# Substitutions in a minibinder against an Rrf2 family regulator

The binder covers a largely helical surface of an Rrf2 family transcriptional regulator from *Caldithrix abyssi*, where nonpolar side chains lie among basic and polar ones. It is 73 residues long and meets this surface with its first two helices. All structures and binding effects here are computed, and none has been tested experimentally.

Target sequence: MLFSLKKEYDHAIRICGFLAGHYDQPEPIPVRRLAAGLLVSRPFATKIVYQLRVGGIISSEQGKYGGVRLKRPPETITLYDVLEAMGMGRMISECVLEEDFCPLPAPCKIHGFFMEQEARLVKVFQSRKIADFAFTEEDFEEKYRQHHHD

Starting binder: GGDDEEDDELIDALAFVIQWFAENELSKEDLEDMIEMLEELIDMAKESDSETGKYLLEIIETIKPIVERRKNQ

Backbone model:
């Protein structure tokens, strides 16, 4: 496997997908419901929600513990927007961001290759919308929904 | 069991706040959001009802005024 997402990035996408599935509902989603639905702890979900709020992806509504929702329609939010809000964009090329890091031609060629590959991945992430990944509890596999129907 | 796992995630969330606060230039709005996160972490630490949770609560209560002071600058 050439690429593997960090736990935080993976769950940020899942949180946004779940919020996208609920976007047309009148009630914001409480963080505790996100945590329960995605099988993560409340502190972990809270951390990711904070990053997404700072990154402009979600907003808090209806007071303390009232809930969260996507700040704009899920068809206007790219996968890259979510990952950038989680800090991925700041780590794309440390060589470019840190002056004097690459004084030799050989390291520059290697960094140039990785920069090219990262740019291609960024374009792929920019081409996909969170709306494409929208889901709700009804989309969970049958075994996860059985305890609600018995 | 479940207390230990949630306490570990509380530690991770608090470590995130400390690192983010130290490493980033945060707008007033960002600092307001961070204060709200700290208030939620306070509630979770109180619910933990563990020695770890009590310790974390003391740390969070120490950090929150520092964040509030920077917001007001």
């Amino acid at each position: 496997m050439l690429f593997s997402l960090k736990k935080e990035y993976d769950h940020a996408i899942r949180i946004c997908g779940f919020l996208a599935g609920h976007y047309d509902q009148p009630e914001p989603i409480p963080v505790r419901r996100l945590a329960a639905g995605l099988l993560v702890s409340r502190p972990f979900a809270t951390k990711i929600v904070y990053q997404l709020r700072v990154g402009g992806i979600i907003s808090s509504e209806q007071g303390k513990y009232g809930g969260v929702r996507l700040k704009r329609p899920p068809e206007t939010i790219t996968l890259y927007d979510v990952l950038e809000a989680m800090g991925m964009g700041r780590m794309i090329s440390e060589c470019v961001l840190e002056e004097d890091f690459c004084p030799l031609p050989a390291p520059c060629k290697i960094h140039g290759f990785f920069m090219e590959q990262e740019a291609r991945l960024v374009k792929v992430f920019q081409s996909r919308k969170i709306a494409d990944f929208a889901f709700t509890e009804e989309d969970f596999e049958e075994k996860y929904r059985q305890h609600h129907h018995d | 069991g479940g207390d230990d796992e949630e306490d570990d995630e509380l530690i991770d969330a608090l470590a995130f706040v400390i690192q983010w606060f130290a490493e980033n230039e945060l707008s007033k709005e960002d600092l307001e959001d961070m204060i709200e996160m700290l208030e939620e972490l306070i509630d979770m630490a109180k619910e933990s009802d563990s020695e770890t949770g009590k310790y974390l609560l003391e740390i969070i209560e120490t950090i929150k005024p520092i964040v509030e002071r920077r917001k007001n600058q």

Each mutant is built from and compared with the reference, the best design so far. Substitutions always refer to the binder.

## 1. p.Met37Ala

Met37, in helix 2, rests against target Thr46, Lys47 and Tyr50. With alanine, predicted affinity falls and no reliable pose emerges. A methyl group probably cannot fill the space that methionine occupies.

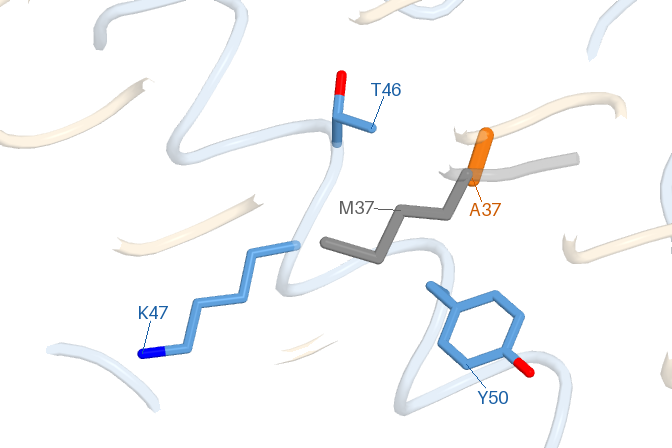
p.Met37Ala beside target Thr46, Lys47 and Tyr50, with the old side chain gray, the new one orange and target residues blue. The close-ups each come from a single predicted structure, whose polar contacts are dashed; the text counts only contacts that most of the models share.

## 2. p.Asn24Gln and p.Met34Ile

Loop residue Asn24 has no stable target contact, while Met34 in helix 2 touches target Tyr50. The mutant ranks lower, and its placement is uncertain. Branched isoleucine may fit the ring less well than flexible methionine, although neither substitution is isolated.

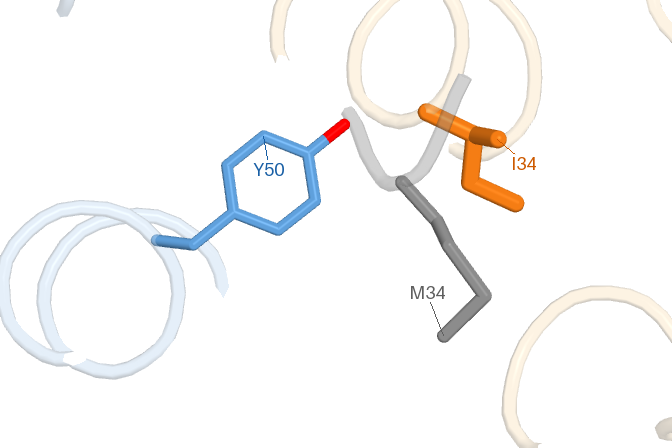
p.Met34Ile beside target Tyr50.

## 3. p.Val17Phe and p.Met44Val

Val17 in helix 1 makes no lasting target contact; Met44 in helix 2 meets target Arg42, Pro43 and Thr46. Predicted affinity rises sharply, and this mutant becomes the reference. Val44 retains Arg42 and Pro43, while Phe17 still lacks a steady partner. Elsewhere, binder Glu5 gains a salt bridge to target Lys7, and binder Phe16 reaches target Val54. The helices may sit better together, but neither substitution can take sole credit.

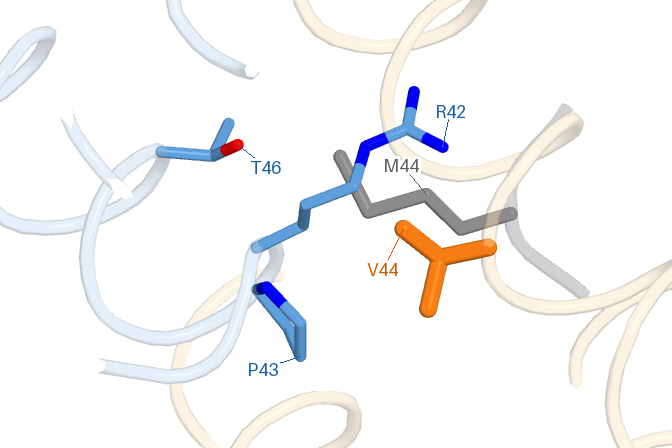
p.Met44Val beside target Arg42, Pro43 and Thr46.

## 4. p.Glu9Asp and p.Trp20Arg

In helix 1, Glu9 forms a salt bridge with target Lys7, hydrogen-bonds to Ser41 and touches Pro43 and Phe44. Trp20 covers target Tyr50, Arg53 and Val54. The mutant is predicted to bind far worse. The pose shifts, Asp9 loses Ser41 and Pro43, and Arg20 keeps only Tyr50. Shorter reach and a positive charge near target Arg53 could both contribute.

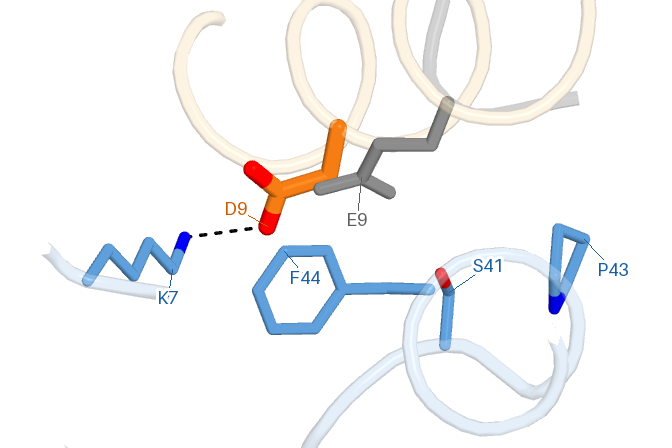
p.Glu9Asp beside target Lys7, Ser41, Pro43 and Phe44.

## 5. p.Asp33Ala

Asp33 in helix 2 makes a salt bridge with target Arg53 and a hydrogen bond to Ser60. The alanine mutant ranks higher and is carried forward as the reference. Ala33 now touches target Tyr50, binder Phe17 reaches target Thr46 and Tyr50, and binder Ala13 meets target Pro43, while Glu5 and Glu6 lose contacts. A small, helix-favoring residue plausibly allows closer nonpolar packing that outweighs the lost polar bonds.

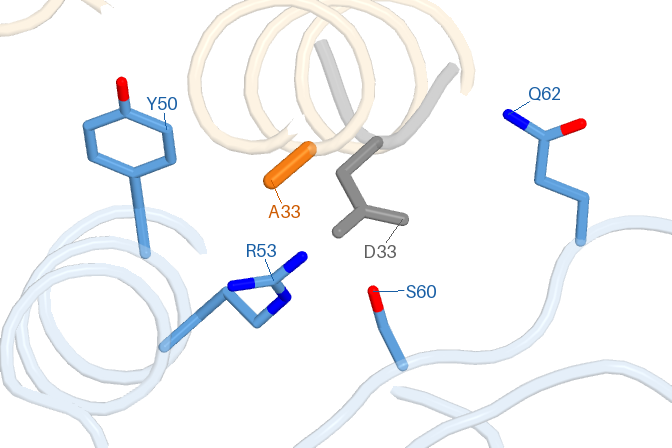
p.Asp33Ala beside target Tyr50, Arg53, Ser60 and Gln62.

## 6. p.Glu36Asp and p.Met37Ala

Glu36 in helix 2 hydrogen-bonds to target Ser60 and touches Gln62. Met37 now lies among target Val31, Thr46, Val49 and Tyr50. Predicted affinity falls steeply. Asp36 bonds to Gln62 instead, and Ala37 only grazes Thr46. As in mutant 1, the emptied space at position 37 is the likely cost.

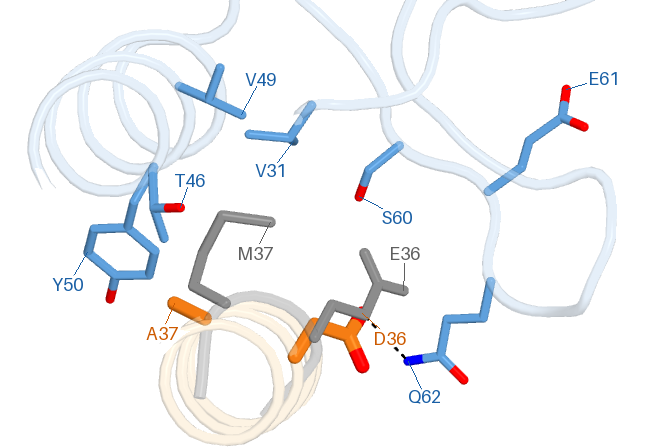
p.Glu36Asp and p.Met37Ala beside target Val31, Thr46, Val49, Tyr50, Ser60 and Gln62.

## 7. p.Asp3Glu and p.Glu6Leu

Near the start of helix 1, Asp3 has no steady partner and Glu6 brushes target Ser41 and Pro43. The ranking is essentially unchanged, so the reference stays. Leu6 settles against Pro43 and Glu3 remains free, suggesting that extra contact at this edge adds little.

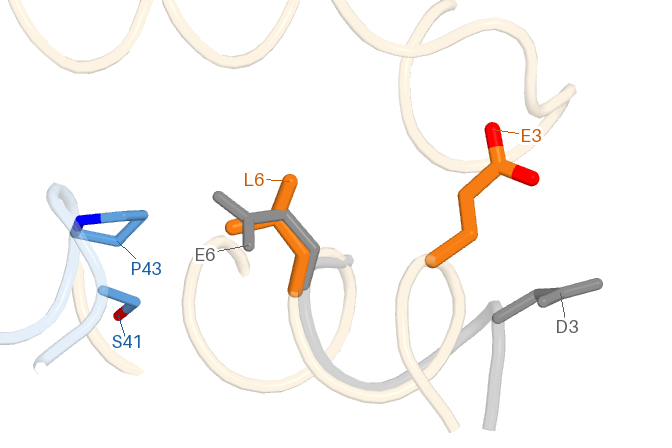
p.Glu6Leu and p.Asp3Glu, with target Ser41 and Pro43.

## 8. p.Phe16Pro and p.Phe17Ile

Phe16 lies against target Lys47, Tyr50 and Gln51, and Phe17 against Thr46 and Tyr50. This mutant ranks far lower, with no dependable docking. Both rings are gone, and proline, lacking a backbone amide hydrogen, probably also disrupts helix 1.

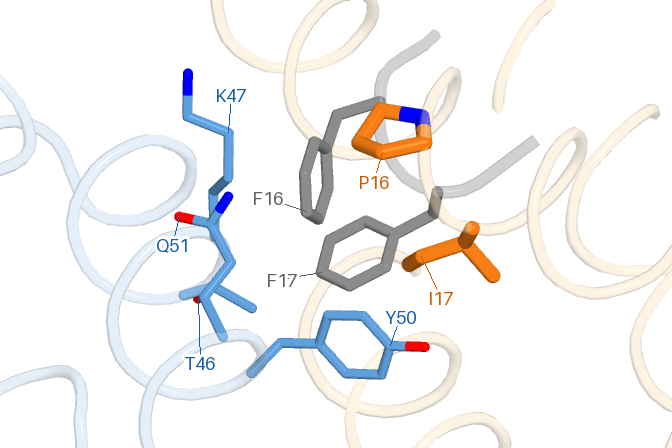
p.Phe16Pro and p.Phe17Ile beside target Thr46, Lys47, Tyr50 and Gln51.

## 9. p.Asp8Arg

Asp8, in helix 1, has no persistent target contact. Arginine brings a large fall in predicted affinity and leaves the pose unresolved. Contacts do not explain this, though reversing a charge might weaken attraction to the basic target surface.

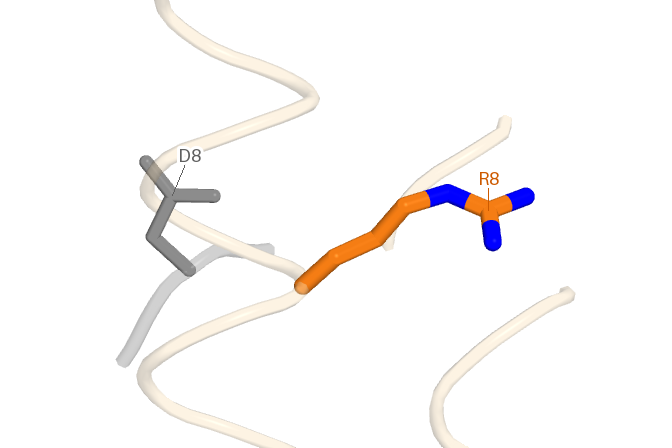
p.Asp8Arg laid onto the reference pose, with no target residue close enough to draw.

## 10. p.Phe17Ser

The Phe17 ring sits against target Thr46 and Tyr50. With serine, the binder is predicted to bind much worse and cannot be placed reliably. A small polar side chain presumably leaves a gap in the nonpolar packing.

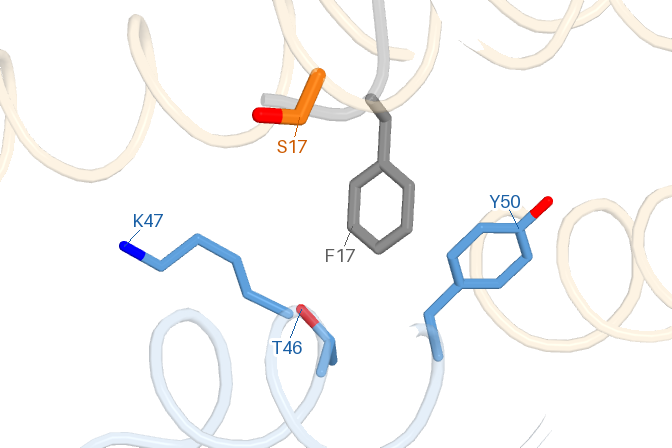
p.Phe17Ser laid onto the reference pose, beside target Thr46, Lys47 and Tyr50.

## 11. p.Glu6Leu and p.Trp20Tyr

Glu6 skims target Ser41 and Pro43, while Trp20 now touches Tyr50 and Gln51. Predicted affinity holds about level, and the reference is kept. Leu6 again meets Pro43, and Tyr20 retains Tyr50, so a smaller aromatic ring appears sufficient here.

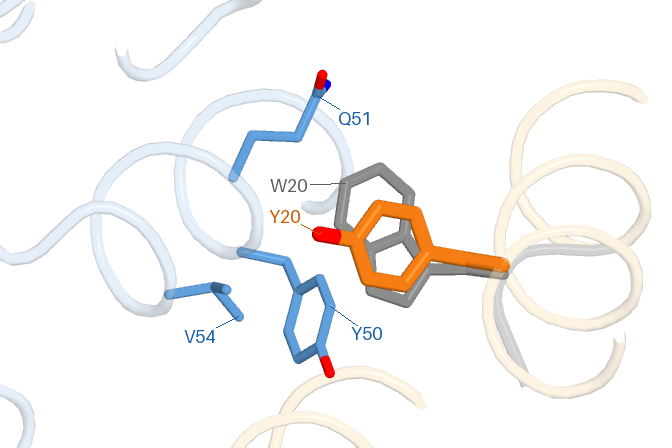
p.Trp20Tyr beside target Tyr50, Gln51 and Val54.

## 12. p.Phe17His and p.Glu32Lys

Phe17 contacts target Thr46 and Tyr50; Glu32 in helix 2 only brushes Gln62. The mutant drops far down the ranking, without a trustworthy pose. Histidine's polar ring may suit the packing poorly, but the charge reversal at position 32 could also matter.

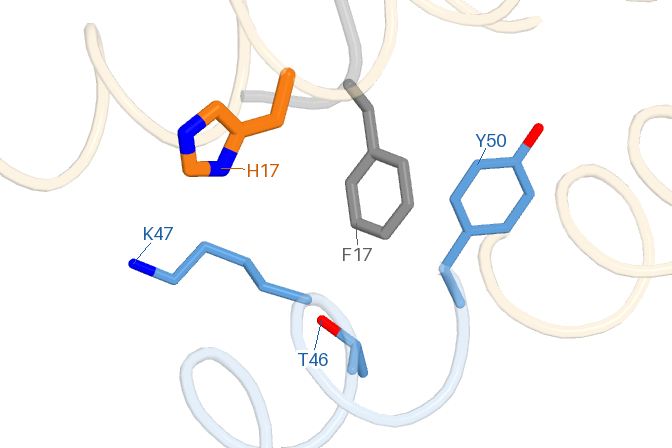
p.Phe17His laid onto the reference pose, beside target Thr46, Lys47 and Tyr50.

## 13. p.Glu36Asp

Glu36, which bonds to target Ser60 and touches Gln62, is now shortened on its own. The mutant ranks alongside the reference and is not retained. Asp36 hydrogen-bonds to Gln62, apparently an even exchange. This points to p.Met37Ala as the source of the loss in mutant 6.

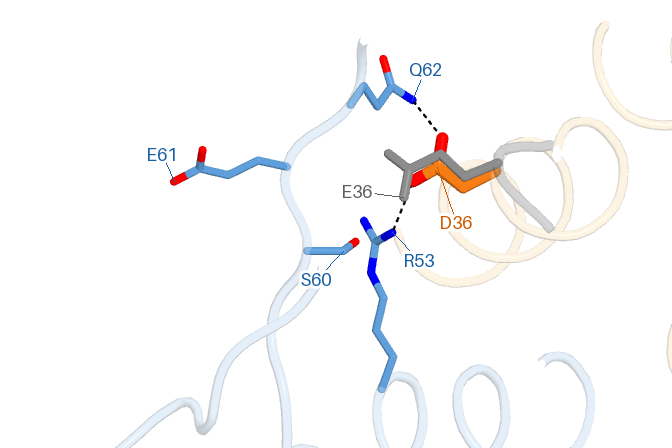
p.Glu36Asp beside target Arg53, Ser60, Glu61 and Gln62.

## 14. p.Glu29Asp

Glu29 in helix 2 makes only glancing contact with target Arg53. Predicted affinity hardly moves, and the reference stands. Asp29 keeps both the charge and the faint contact, which probably explains the similarity.

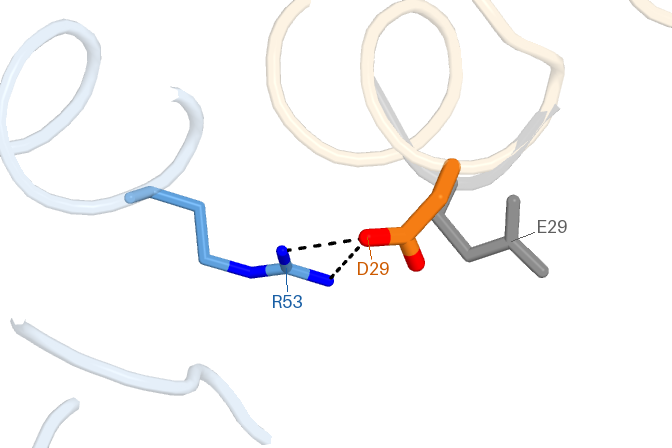
p.Glu29Asp beside target Arg53.

## 15. p.Phe17Tyr and p.Glu47Asn

Phe17 meets target Thr46 and Tyr50, and binder Glu47 in helix 2 forms a salt bridge with target Arg42. The pair is predicted to bind far worse, and its position is uncertain. Tyrosine may bury an unpaired hydroxyl, while neutral asparagine cannot form the salt bridge; either could be responsible.

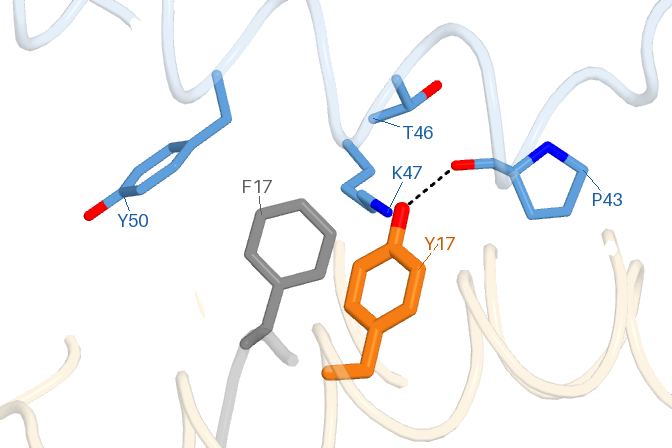
p.Phe17Tyr beside target Pro43, Thr46, Lys47 and Tyr50.

## 16. p.Asp30Phe and p.Val44Ile

In helix 2, Asp30 has a backbone hydrogen bond with target Tyr50 and touches Val54, while Val44 meets Arg42 and Pro43. Predicted affinity falls markedly. Both new residues keep these contacts, which therefore offer no explanation. Added bulk or lost negative charge may be involved.

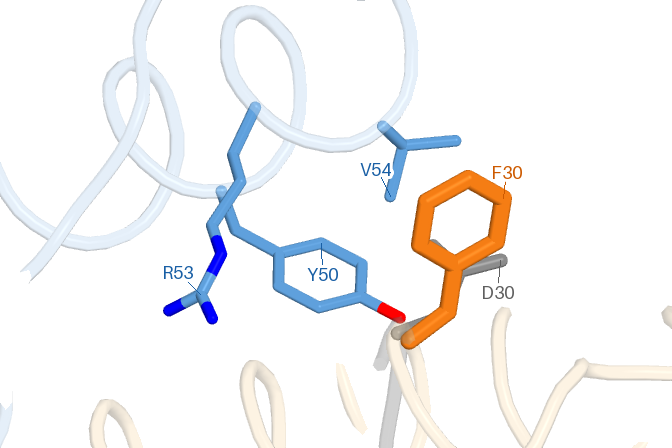
p.Asp30Phe beside target Tyr50, Arg53 and Val54.

## 17. p.Glu29Trp and p.Asp30Phe

Glu29 grazes target Arg53, and Asp30 engages Tyr50 and Val54. This mutant ranks much lower and yields no convincing pose. Large rings replace acids near Arg53, plausibly causing crowding and weaker attraction. Phe30 is shared with mutant 16, making it a suspect, though it is never tested alone.

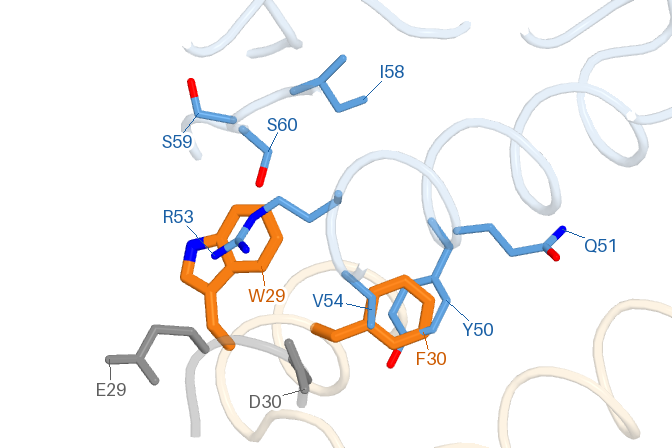
p.Glu29Trp and p.Asp30Phe laid onto the reference pose, beside target Tyr50, Gln51, Arg53 and Val54.

## 18. p.Leu41Gln

Leu41 in helix 2 nestles against target Pro43 and Thr46. Glutamine greatly lowers predicted affinity, and no clear binding mode remains. Its amide probably loses contact with water without finding a hydrogen-bond partner.

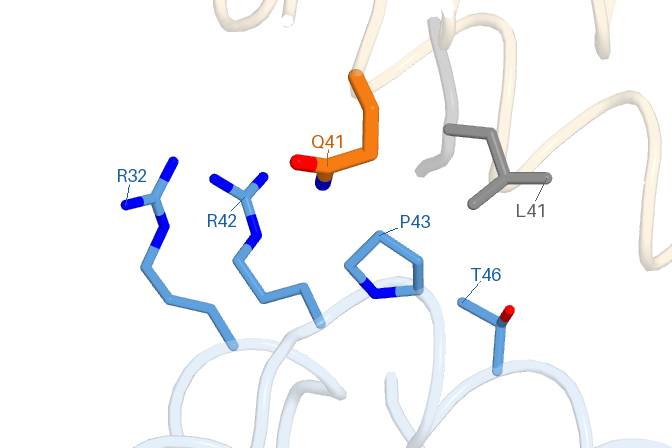
p.Leu41Gln laid onto the reference pose, beside target Arg32, Arg42, Pro43 and Thr46.

## 19. p.Glu36Tyr

Glu36 contacts target Ser60 and Gln62. The tyrosine mutant is predicted to bind about as well and is not carried forward. Its ring lies against target Val31 and Gly67, while binder Asp12 and Asp30 gain salt bridges to target Lys47 and Arg53, respectively. The new contacts seem only to balance those lost.

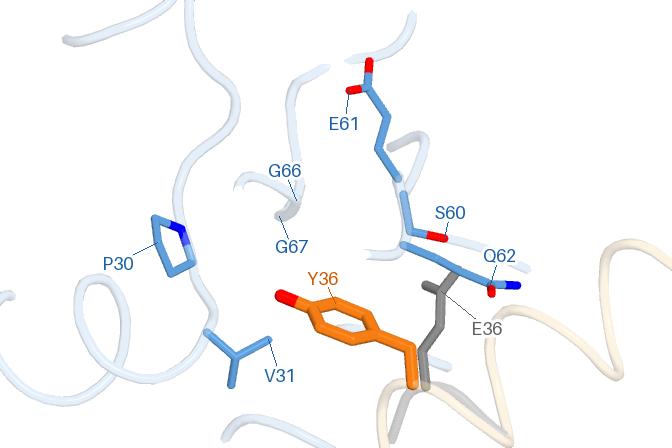
p.Glu36Tyr beside target Val31, Ser60, Gln62 and Gly67.

## The final design and the target's preferences

Mutant 5 is the best overall, carrying p.Val17Phe, p.Asp33Ala and p.Met44Val. It ranks far above the starting binder, with a confidently modeled interface.

Final binder: GGDDEEDDELIDALAFFIQWFAENELSKEDLEAMIEMLEELIDVAKESDSETGKYLLEIIETIKPIVERRKNQ

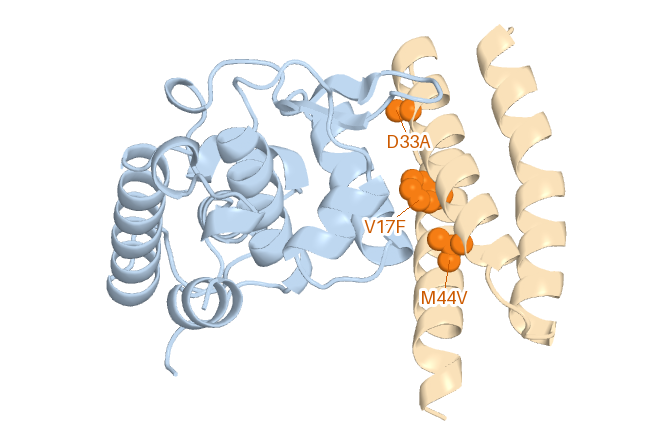
The final complex, with the target pale blue, the binder pale orange and side chains that differ from the start as orange spheres.

The predictions favor close nonpolar packing along the target helix bearing Pro43, Thr46 and Tyr50. Single substitutions give the clearest support to binder Phe17, Met37 and Leu41 as hydrophobic anchors, and to a small alanine over aspartate at position 33. Binder Phe16, Met34 and an aromatic residue at position 20 also surround target Tyr50, while Val44 and Glu47 meet target Arg42, although evidence for these comes only from paired substitutions.

Binder position 36 accepts glutamate, aspartate or tyrosine, and the changes tried at positions 3 and 6 make little predicted difference. The predictions disfavor shrinking Met37, placing polar groups at positions 17 or 41, and replacing Asp8 with arginine. Less certainly, they argue against proline within helix 1, added positive charge at positions 20 or 32, and bulky rings in place of the acids at 29 and 30.